# Nanobody substitutions against a 3-oxoacyl-ACP reductase

The target was a 3-oxoacyl-ACP reductase from Pseudomonadota, an enzyme of bacterial fatty acid synthesis. The site was a patch of helices and adjoining loops, which the binder, a nanobody, approached mainly with its CDR2 and CDR3 loops.

Target sequence: MQELSMNKQDCETAVITGAAGEIPAAIAKRFHDRNIRLLLSDISMEALTPLVESLGGEQSCYGMMQDVSKAEDAERLALKCQEIFGKVDYIVTAAGLYQHLPLGEIGVSEWRNSLAINLDGVFYTIQALRPLLSHRSSIVNLASLAGQRGSINHTPYATAKGGVLTLTRSLAQELSPLTRVNAVSPGLIDTRMMKSLDEIKRQNMIDSTPLQRLGRPDEVASVVDFLCSDAASYITGEAIQVNGGLYIN

Starting nanobody: QVQLQESGGGSVQAGGSLKLSCAASGRSVSDLNMGWFRQAPGQDREFVATIFYNDGTLYADSVKGRFTISRDNAKNTGYLQMNSLKPEDTAVYYCAAVDAGRGFPLSSVEYWGQGTQVTVSS

Modelled complex:
Amino acid sequence: MQELSMNKQDCETAVITGAAGEIPAAIAKRFHDRNIRLLLSDISMEALTPLVESLGGEQSCYGMMQDVSKAEDAERLALKCQEIFGKVDYIVTAAGLYQHLPLGEIGVSEWRNSLAINLDGVFYTIQALRPLLSHRSSIVNLASLAGQRGSINHTPYATAKGGVLTLTRSLAQELSPLTRVNAVSPGLIDTRMMKSLDEIKRQNMIDSTPLQRLGRPDEVASVVDFLCSDAASYITGEAIQVNGGLYIN
Amino acid sequence: QVQLQESGGGSVQAGGSLKLSCAASGRSVSDLNMGWFRQAPGQDREFVATIFYNDGTLYADSVKGRFTISRDNAKNTGYLQMNSLKPEDTAVYYCAAVDAGRGFPLSSVEYWGQGTQVTVSS
């Protein structure tokens, strides 16, 4: 009974970037079901607002706009987090941009934009929130299968996601012992991002996947939830692949 | 229990500087998140700056670039250096603290100082 009536200063809190995406929305729902108070960000408030409302509104879930490629937006996120929570127990960096860009067609602006969103945005967000990290906090970065093995015609994205894996390792060492830092590398997950792929190519990848299907957003979210739980208390600097066996190393 | 005693307030002309101090007793400042809030007449108490147990800092947009928060663990004292002061900075400034690792919204501040007046004249 005492546990069920926890005072708001003692409630766990989380920040999730790119939260209007299907995987991060599933993470937000799992955290909400654990009575974790949420600050969600996305570049599109139109996409974000229905999610915030479905998760109980301002007492349980706050939303704000963030362009993760802008360091100033990460600073505003930290000020908001200070104002409403004063600490952060869990950070999930889940904003991303997936683009088909054959090597000969990659312009400088597309290259820079992909790195700014997929890599720099992870750095900006964690750096800005660092003062707020609680004594037993956990950071989970959404990487990708592409960051693990590369991806044909997706070199900027794959490069950035590989950088996220190294950033995770560096920060796990630097933020210890009070903060654990891990990554999750999804493979083929049934999301709108997956629909940007050619259908024949997508079917071939499913055929090459030992589990013979696309993963569900909730199957990634459950691993993120595990990494933020006491069950993962001895796990830091790790990247968990959630890809149905499509890539095994 | 933590007790906080502010000092260093006073009157200054616009463009001037003041340095506020907040001496803590009862606990080490290394175990605390410490901050400053201010209240102008007829206004709600507003956040100014925080220094966290891990030496991270956050500032309200209205003071960023002009104010610097710091602490000295050996003296068990927090500080707020206020430069380029403006008349709108006129307020009572309160030192605040909470145990490290806990939230620091206005409603969760555990320890308050008595306040020190800062007046900035044009």

Every structure and binding outcome here was computed, not measured. Residues are numbered sequentially along each chain, not by an antibody scheme.

In the starting CDR2, Phe52 lay against target Pro131 and Leu132, and Tyr53 and Asn54 hydrogen-bonded to the nearby target backbone. Binder Thr50, Leu58 and framework Phe47 gathered around target Gln82. In CDR3, Arg102 paired with target Asp10, and Pro105 rested on target Phe85.

Candidate 1. Put simply, G56R was predicted to make the binder stick far less tightly. Gly56 in CDR2 had grazed target Arg130 and Pro131, and the variant could not be placed reliably. A long, positive side chain may have been crowded there or repelled by Arg130. The starting nanobody remained the best design so far.

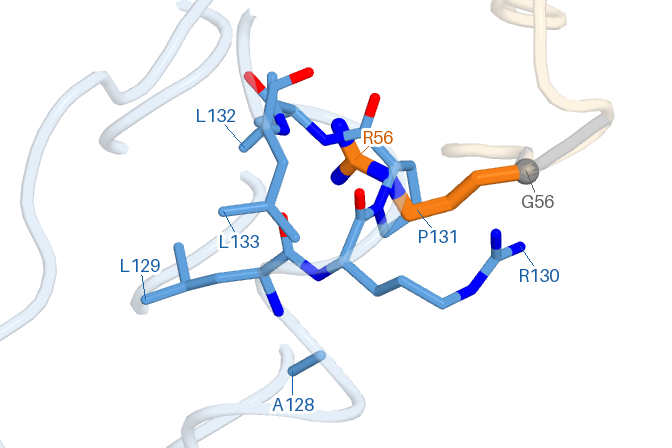
G56R is laid onto the earlier pose near target Arg130 and Pro131, with the old residue gray, the new one orange and the target's residues blue. Each close-up shows one of several predicted models, with close polar atoms joined by dashes; the description keeps to bonds found in a majority of the models.

Candidate 2. Following N54G and Y59F in CDR2, the binder was predicted to bind much more weakly. Asn54 had hydrogen-bonded to the backbone of target Arg130 and Pro131, while Tyr59 only brushed target Leu79. No dependable pose emerged. Glycine has no side chain to supply those bonds, a plausible cause, although the two substitutions were not separated.

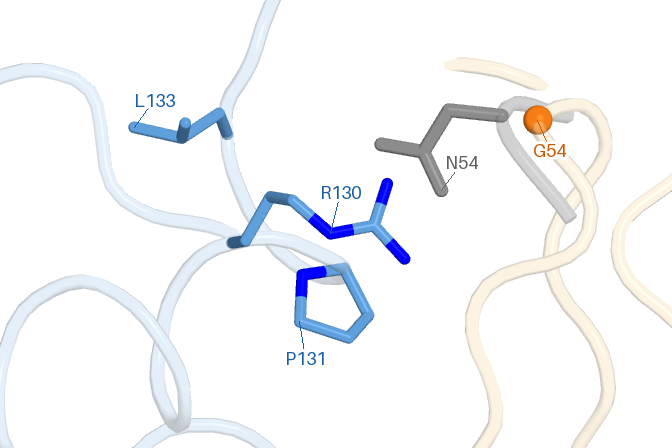
N54G is shown beside target Arg130, Pro131 and Leu133.

Candidate 3. With Y53I and P105H introduced, predicted affinity fell sharply. Binder Tyr53 had bonded to the backbone of target Leu133 and leaned on His135 and Leu178, and binder Pro105 had met target Phe85. Isoleucine offers neither tyrosine's hydroxyl nor its flat ring, and histidine is bulkier than proline. Either change could have left the binder without a settled position.

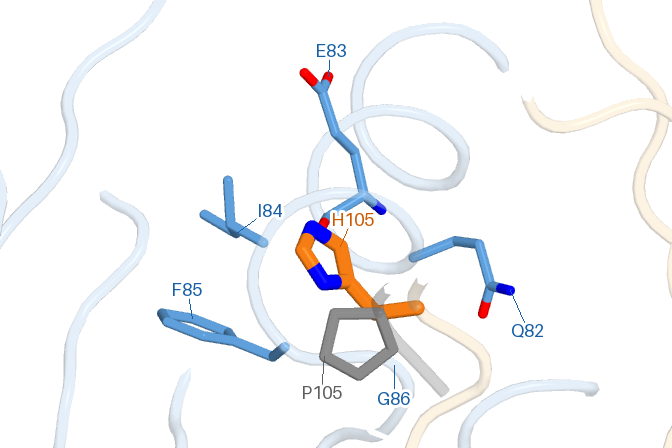
P105H is overlaid on the earlier pose beside target Gln82 through Gly86.

Candidate 4. For F104S, the modelled consequence was far worse binding. Phe104 in CDR3 had touched target Gln82, Phe85 and Gly86 only lightly, so its contacts did not explain why no convincing complex remained. The aromatic ring may have supported the shape of the loop itself.

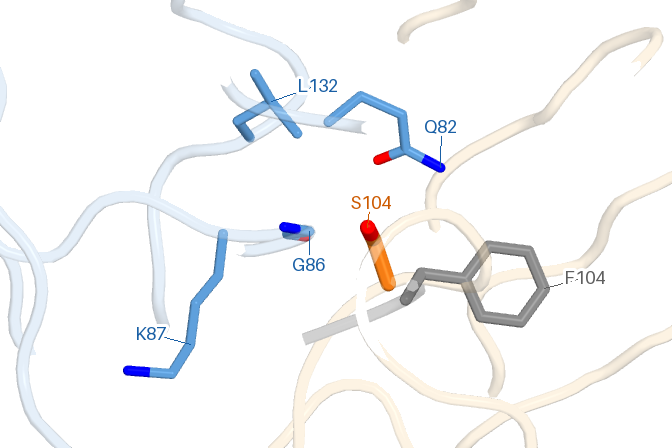
F104S is overlaid on the earlier pose near target Gln82, Gly86, Lys87 and Leu132.

Candidate 5. Together, F52I and N54D made the computed grip much looser. Both binder residues had lain against target Pro131, with Phe52 also covering Leu132, and the new placement was uncertain. Isoleucine may have covered that nonpolar patch poorly, and aspartate, unlike asparagine, cannot donate a side-chain hydrogen bond to a backbone carbonyl.

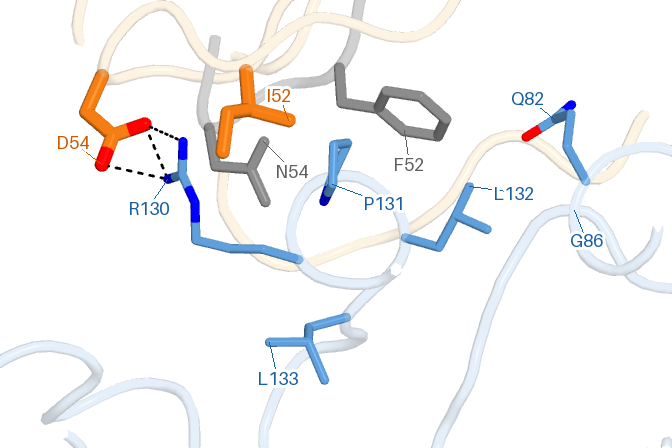
F52I and N54D are shown with target Arg130, Pro131 and Leu132.

Candidate 6. After Y59H and G103H, the binder was expected to bind far more weakly. Binder Tyr59 had skimmed target Leu79, and Gly103 in CDR3 had skimmed target Phe85, Gly86 and Lys87. There was no reliable new pose to inspect, but the loop may have needed glycine's small size or backbone freedom.

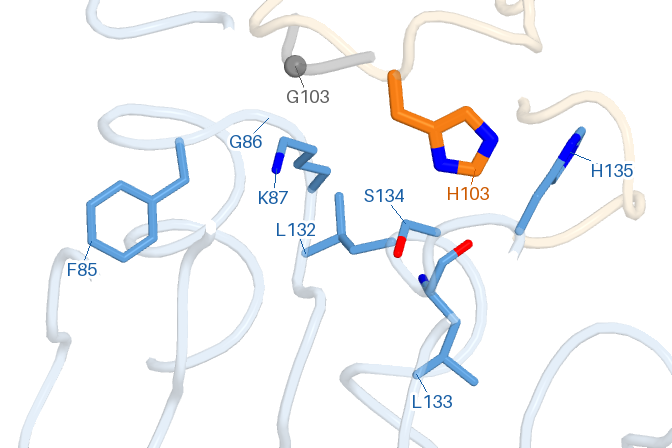
G103H is shown near target Phe85, Gly86 and Lys87.

Candidate 7. With N54A introduced, predicted affinity probably fell. The binder adopted a different pose, in which Ala54 sat against target Ser134, His135 and Leu178 and no longer bonded to Arg130 or Pro131. This lone substitution suggested that the asparagine amide helped hold CDR2 in place.

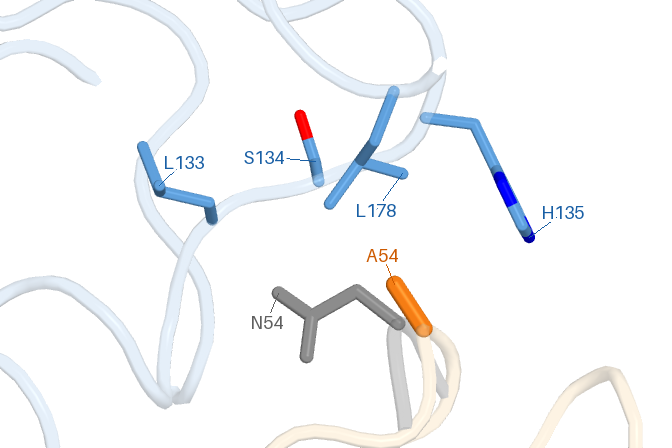
N54A is shown near target Ser134, His135 and Leu178, with the old binder laid onto the new pose.

Candidate 8. For G103L and F104L, the computed result was much worse binding. These CDR3 neighbours had made only glancing contacts around target Phe85 and Gly86, and the variant found no clear seat. Leucine kept position 104 nonpolar, but any merit in that could have been hidden by the added bulk at 103.

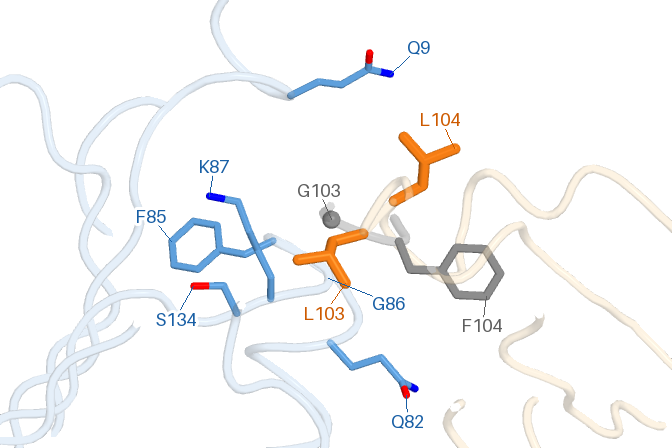
G103L and F104L are shown with target Gln82, Phe85, Gly86 and Lys87.

Candidate 9. In short, Y53R and Y59G were predicted to make the binder stick far less tightly. CDR2 lost the ring that had rested on target His135 and Leu178 and the one near Leu79, and its placement became unreliable. Arginine may have fitted the first surface badly, or glycine may have loosened the binder's own structure.

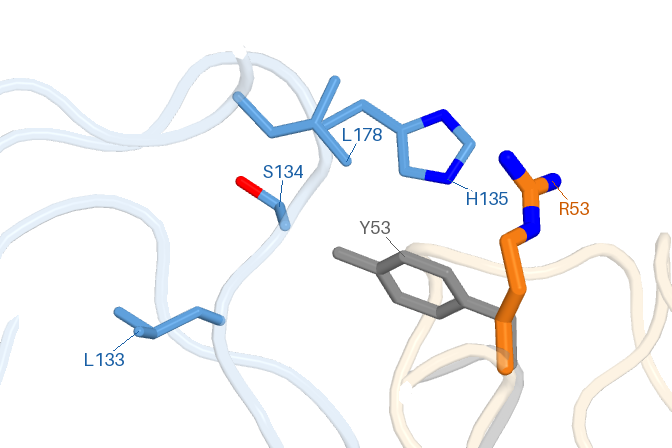
Y53R is overlaid on the earlier pose beside target Leu133, His135 and Leu178.

Candidate 10. Following N54S and S108L, modelled binding was much weaker. Ser108 in CDR3 had no lasting contact with the target, whereas binder Asn54 had bonded to target Arg130 and Pro131. No trustworthy pose resulted. Serine can form hydrogen bonds but may have been too short to reach the same partners.

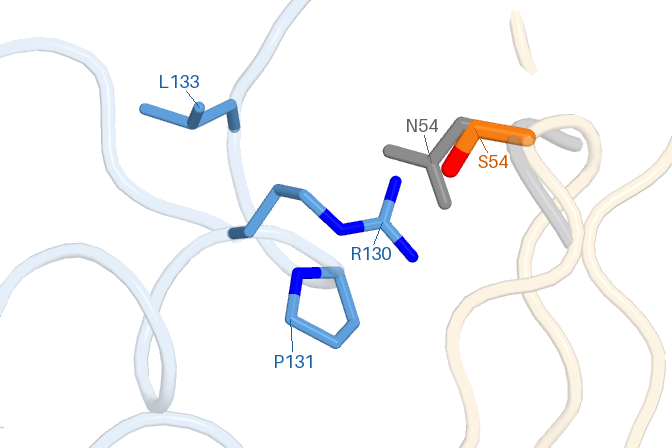
N54S is overlaid on the earlier pose near target Arg130, Pro131 and Leu133.

Candidate 11. With N54T and S108L in place, predicted affinity dropped steeply. The complex was again poorly defined, perhaps because threonine could not reproduce asparagine's bonds to the target backbone. However, this candidate shared S108L with the previous one, so the leucine could have contributed to both losses. The starting nanobody was still the best design so far.

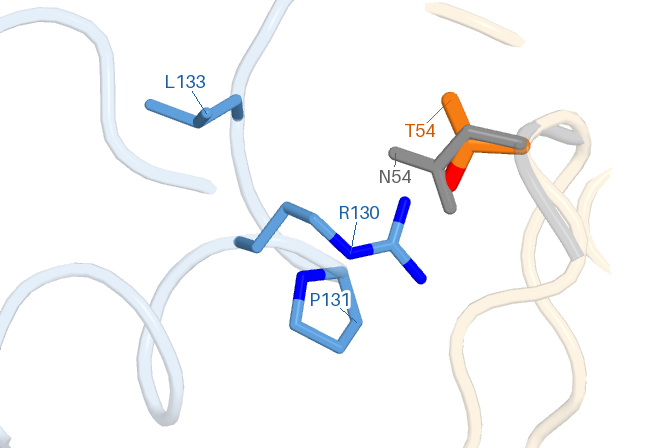
N54T is overlaid on the earlier pose near target Arg130, Pro131 and Leu133.

Candidate 12. For T50N and R102K, the predicted consequence was improved binding. Asn50 in CDR2 kept a hydrogen bond to target Gln82. Lys102 in CDR3 gave up arginine's salt bridge to target Asp10 and merely brushed Gly86 and Lys87. Elsewhere, binder Leu58 gained contact with target Pro131, and the backbone of binder Phe104 bonded to Gln82. The salt bridge thus appeared dispensable, perhaps offset by closer seating. Both substitutions were carried forward.

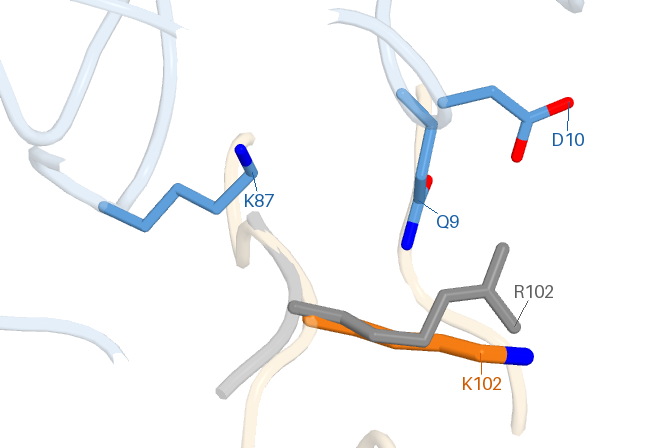
R102K is shown with target Gln9, Asp10 and Lys87.

Candidate 13. Put simply, N50T and S108N loosened the predicted hold relative to the best design so far. The restored Thr50 lost the hydrogen bond to target Gln82. Binder Ser108 had by now acquired a hydrogen bond to target Gln9, and Asn108 lay against that residue without one. Either loss might have mattered, and the pair was dropped.

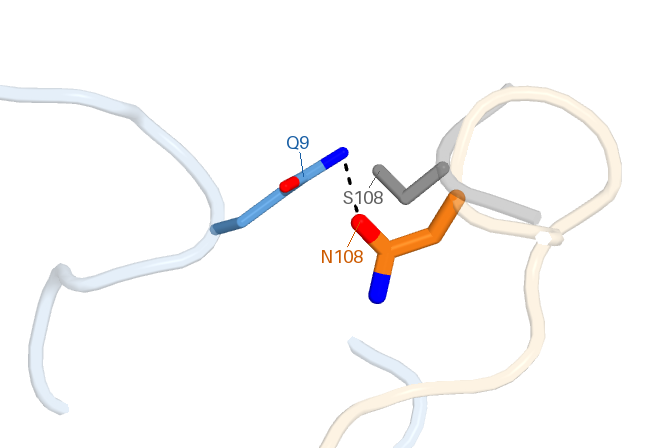
S108N is shown beside target Gln9.

Candidate 14. Following P105N, the binder was predicted to bind far more strongly. Where proline had rested on target Phe85, Asn105 hydrogen-bonded to the backbone of target Gln82 and Glu83 and pressed against Gln82 and Gly86. Binder Phe47 also gained contact with target Leu79. Carbonyls at the end of a helix often lack partners, so an amide able to donate hydrogen bonds plausibly suited this spot. This became the best design so far.

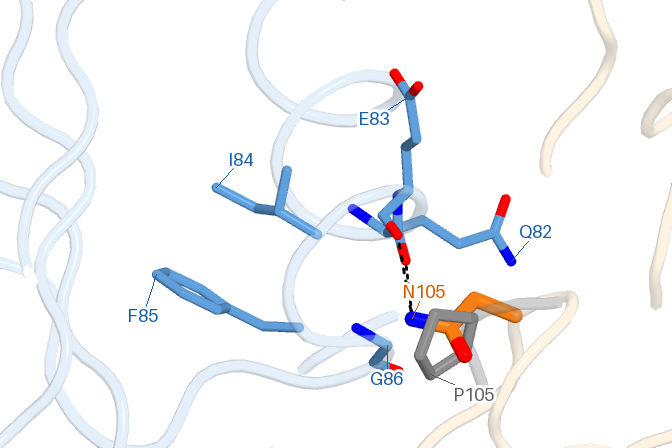
P105N is shown beside target Gln82, Glu83, Phe85 and Gly86.

Candidate 15. With N50T and S108G introduced, computed affinity rose. Thr50 made no persistent contact in place of asparagine's bond to target Gln82, and Gly108 only grazed target Gln9, as serine had in candidate 14. Binder Asn105 lost its bond and packing with Gln82, and binder Phe47 left target Leu79. These contacts did not explain the gain, though glycine may have eased the CDR3 backbone. Both substitutions were kept.

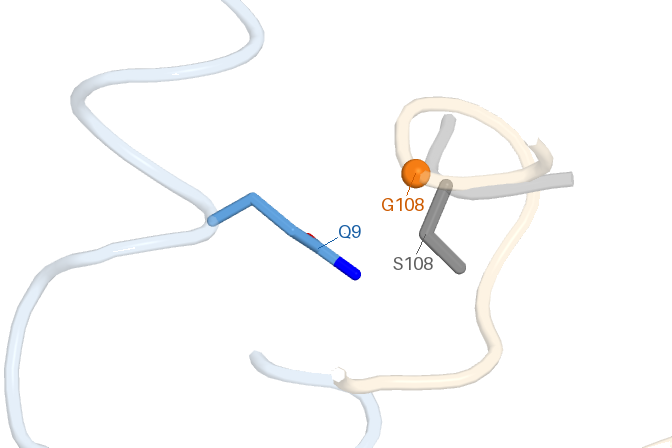
S108G is shown beside target Gln9.

Candidate 16. For G56D and Y59W, the modelled result was far worse binding. Both CDR2 positions had been in light contact, Gly56 with target Arg130 and Pro131 and Tyr59 with Leu79, and the enlarged variant had no credible pose. Side chains of either charge had now accompanied losses at position 56, suggesting a need for glycine, although tryptophan could also have been responsible here.

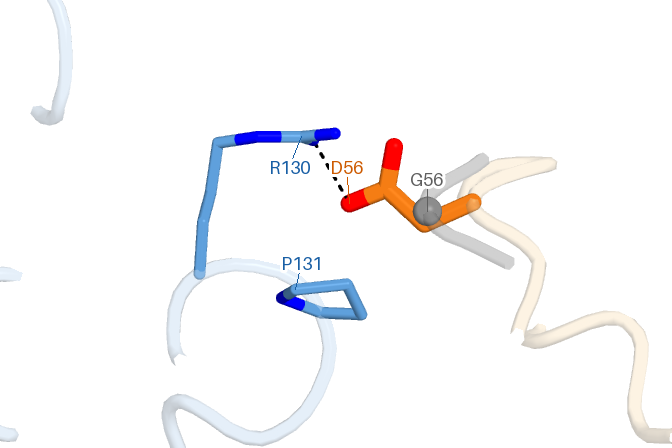
G56D is shown near target Arg130 and Pro131.

Candidate 17. Together, Y53W and G108N were predicted to make the binder stick less tightly. Trp53 still lay on target His135 and Leu178 but lacked tyrosine's bond to the Leu133 backbone, and binder Asn54 lost its bond to target Pro131. Asn108 brushed target Phe85 and Gly86 as well as Gln9. Binder Thr50 and Asn105 regained bonds to target Gln82, apparently without making up the difference. Neither substitution was kept.

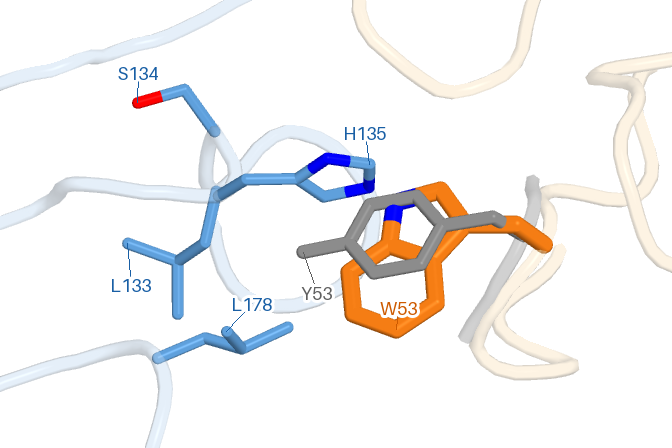
Y53W is shown with target Leu133, His135 and Leu178.

The best design overall was candidate 15, which carried R102K, P105N and S108G, with position 50 back to threonine. Its interface was modelled with confidence, and it was predicted to bind far better than the starting nanobody.

Final sequence: QVQLQESGGGSVQAGGSLKLSCAASGRSVSDLNMGWFRQAPGQDREFVATIFYNDGTLYADSVKGRFTISRDNAKNTGYLQMNSLKPEDTAVYYCAAVDAGKGFNLSGVEYWGQGTQVTVSS

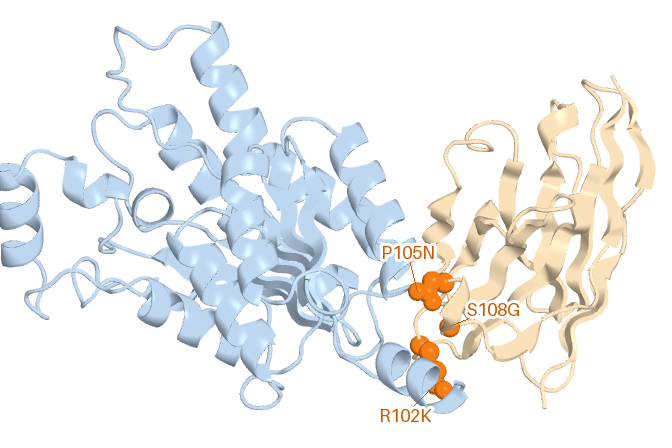
The whole final complex is shown with the target pale blue, the binder pale orange and the side chains that differ from the start as orange spheres.

For this target, the predictions favored hydrogen bonds to exposed backbone, flanked by nonpolar packing. In CDR2, that meant an asparagine at 54 for target Arg130 and Pro131, and a tyrosine at 53 to bond to Leu133 while covering His135 and Leu178. The binder's nonpolar Phe52 and Leu58 covered target Pro131 and Leu132. From the framework, Phe47 met target Gln82, and Lys64 formed a salt bridge with target Glu75.

In CDR3, the clearest predicted gain came from an asparagine at 105, facing the helix end at target Glu83. Phenylalanine was favored at 104, where its backbone bonded to target Gln82 and Gly86. Lys102 and Gly108 were favored only as members of paired substitutions, and neither the salt bridge to target Asp10 nor a hydrogen bond from binder position 50 appeared necessary. The predictions argued against replacing binder Tyr53, Asn54 or Phe104 and against enlarging Gly56 or Gly103, although the evidence at 53 and 103, as at 52 and 59, came only from combined changes.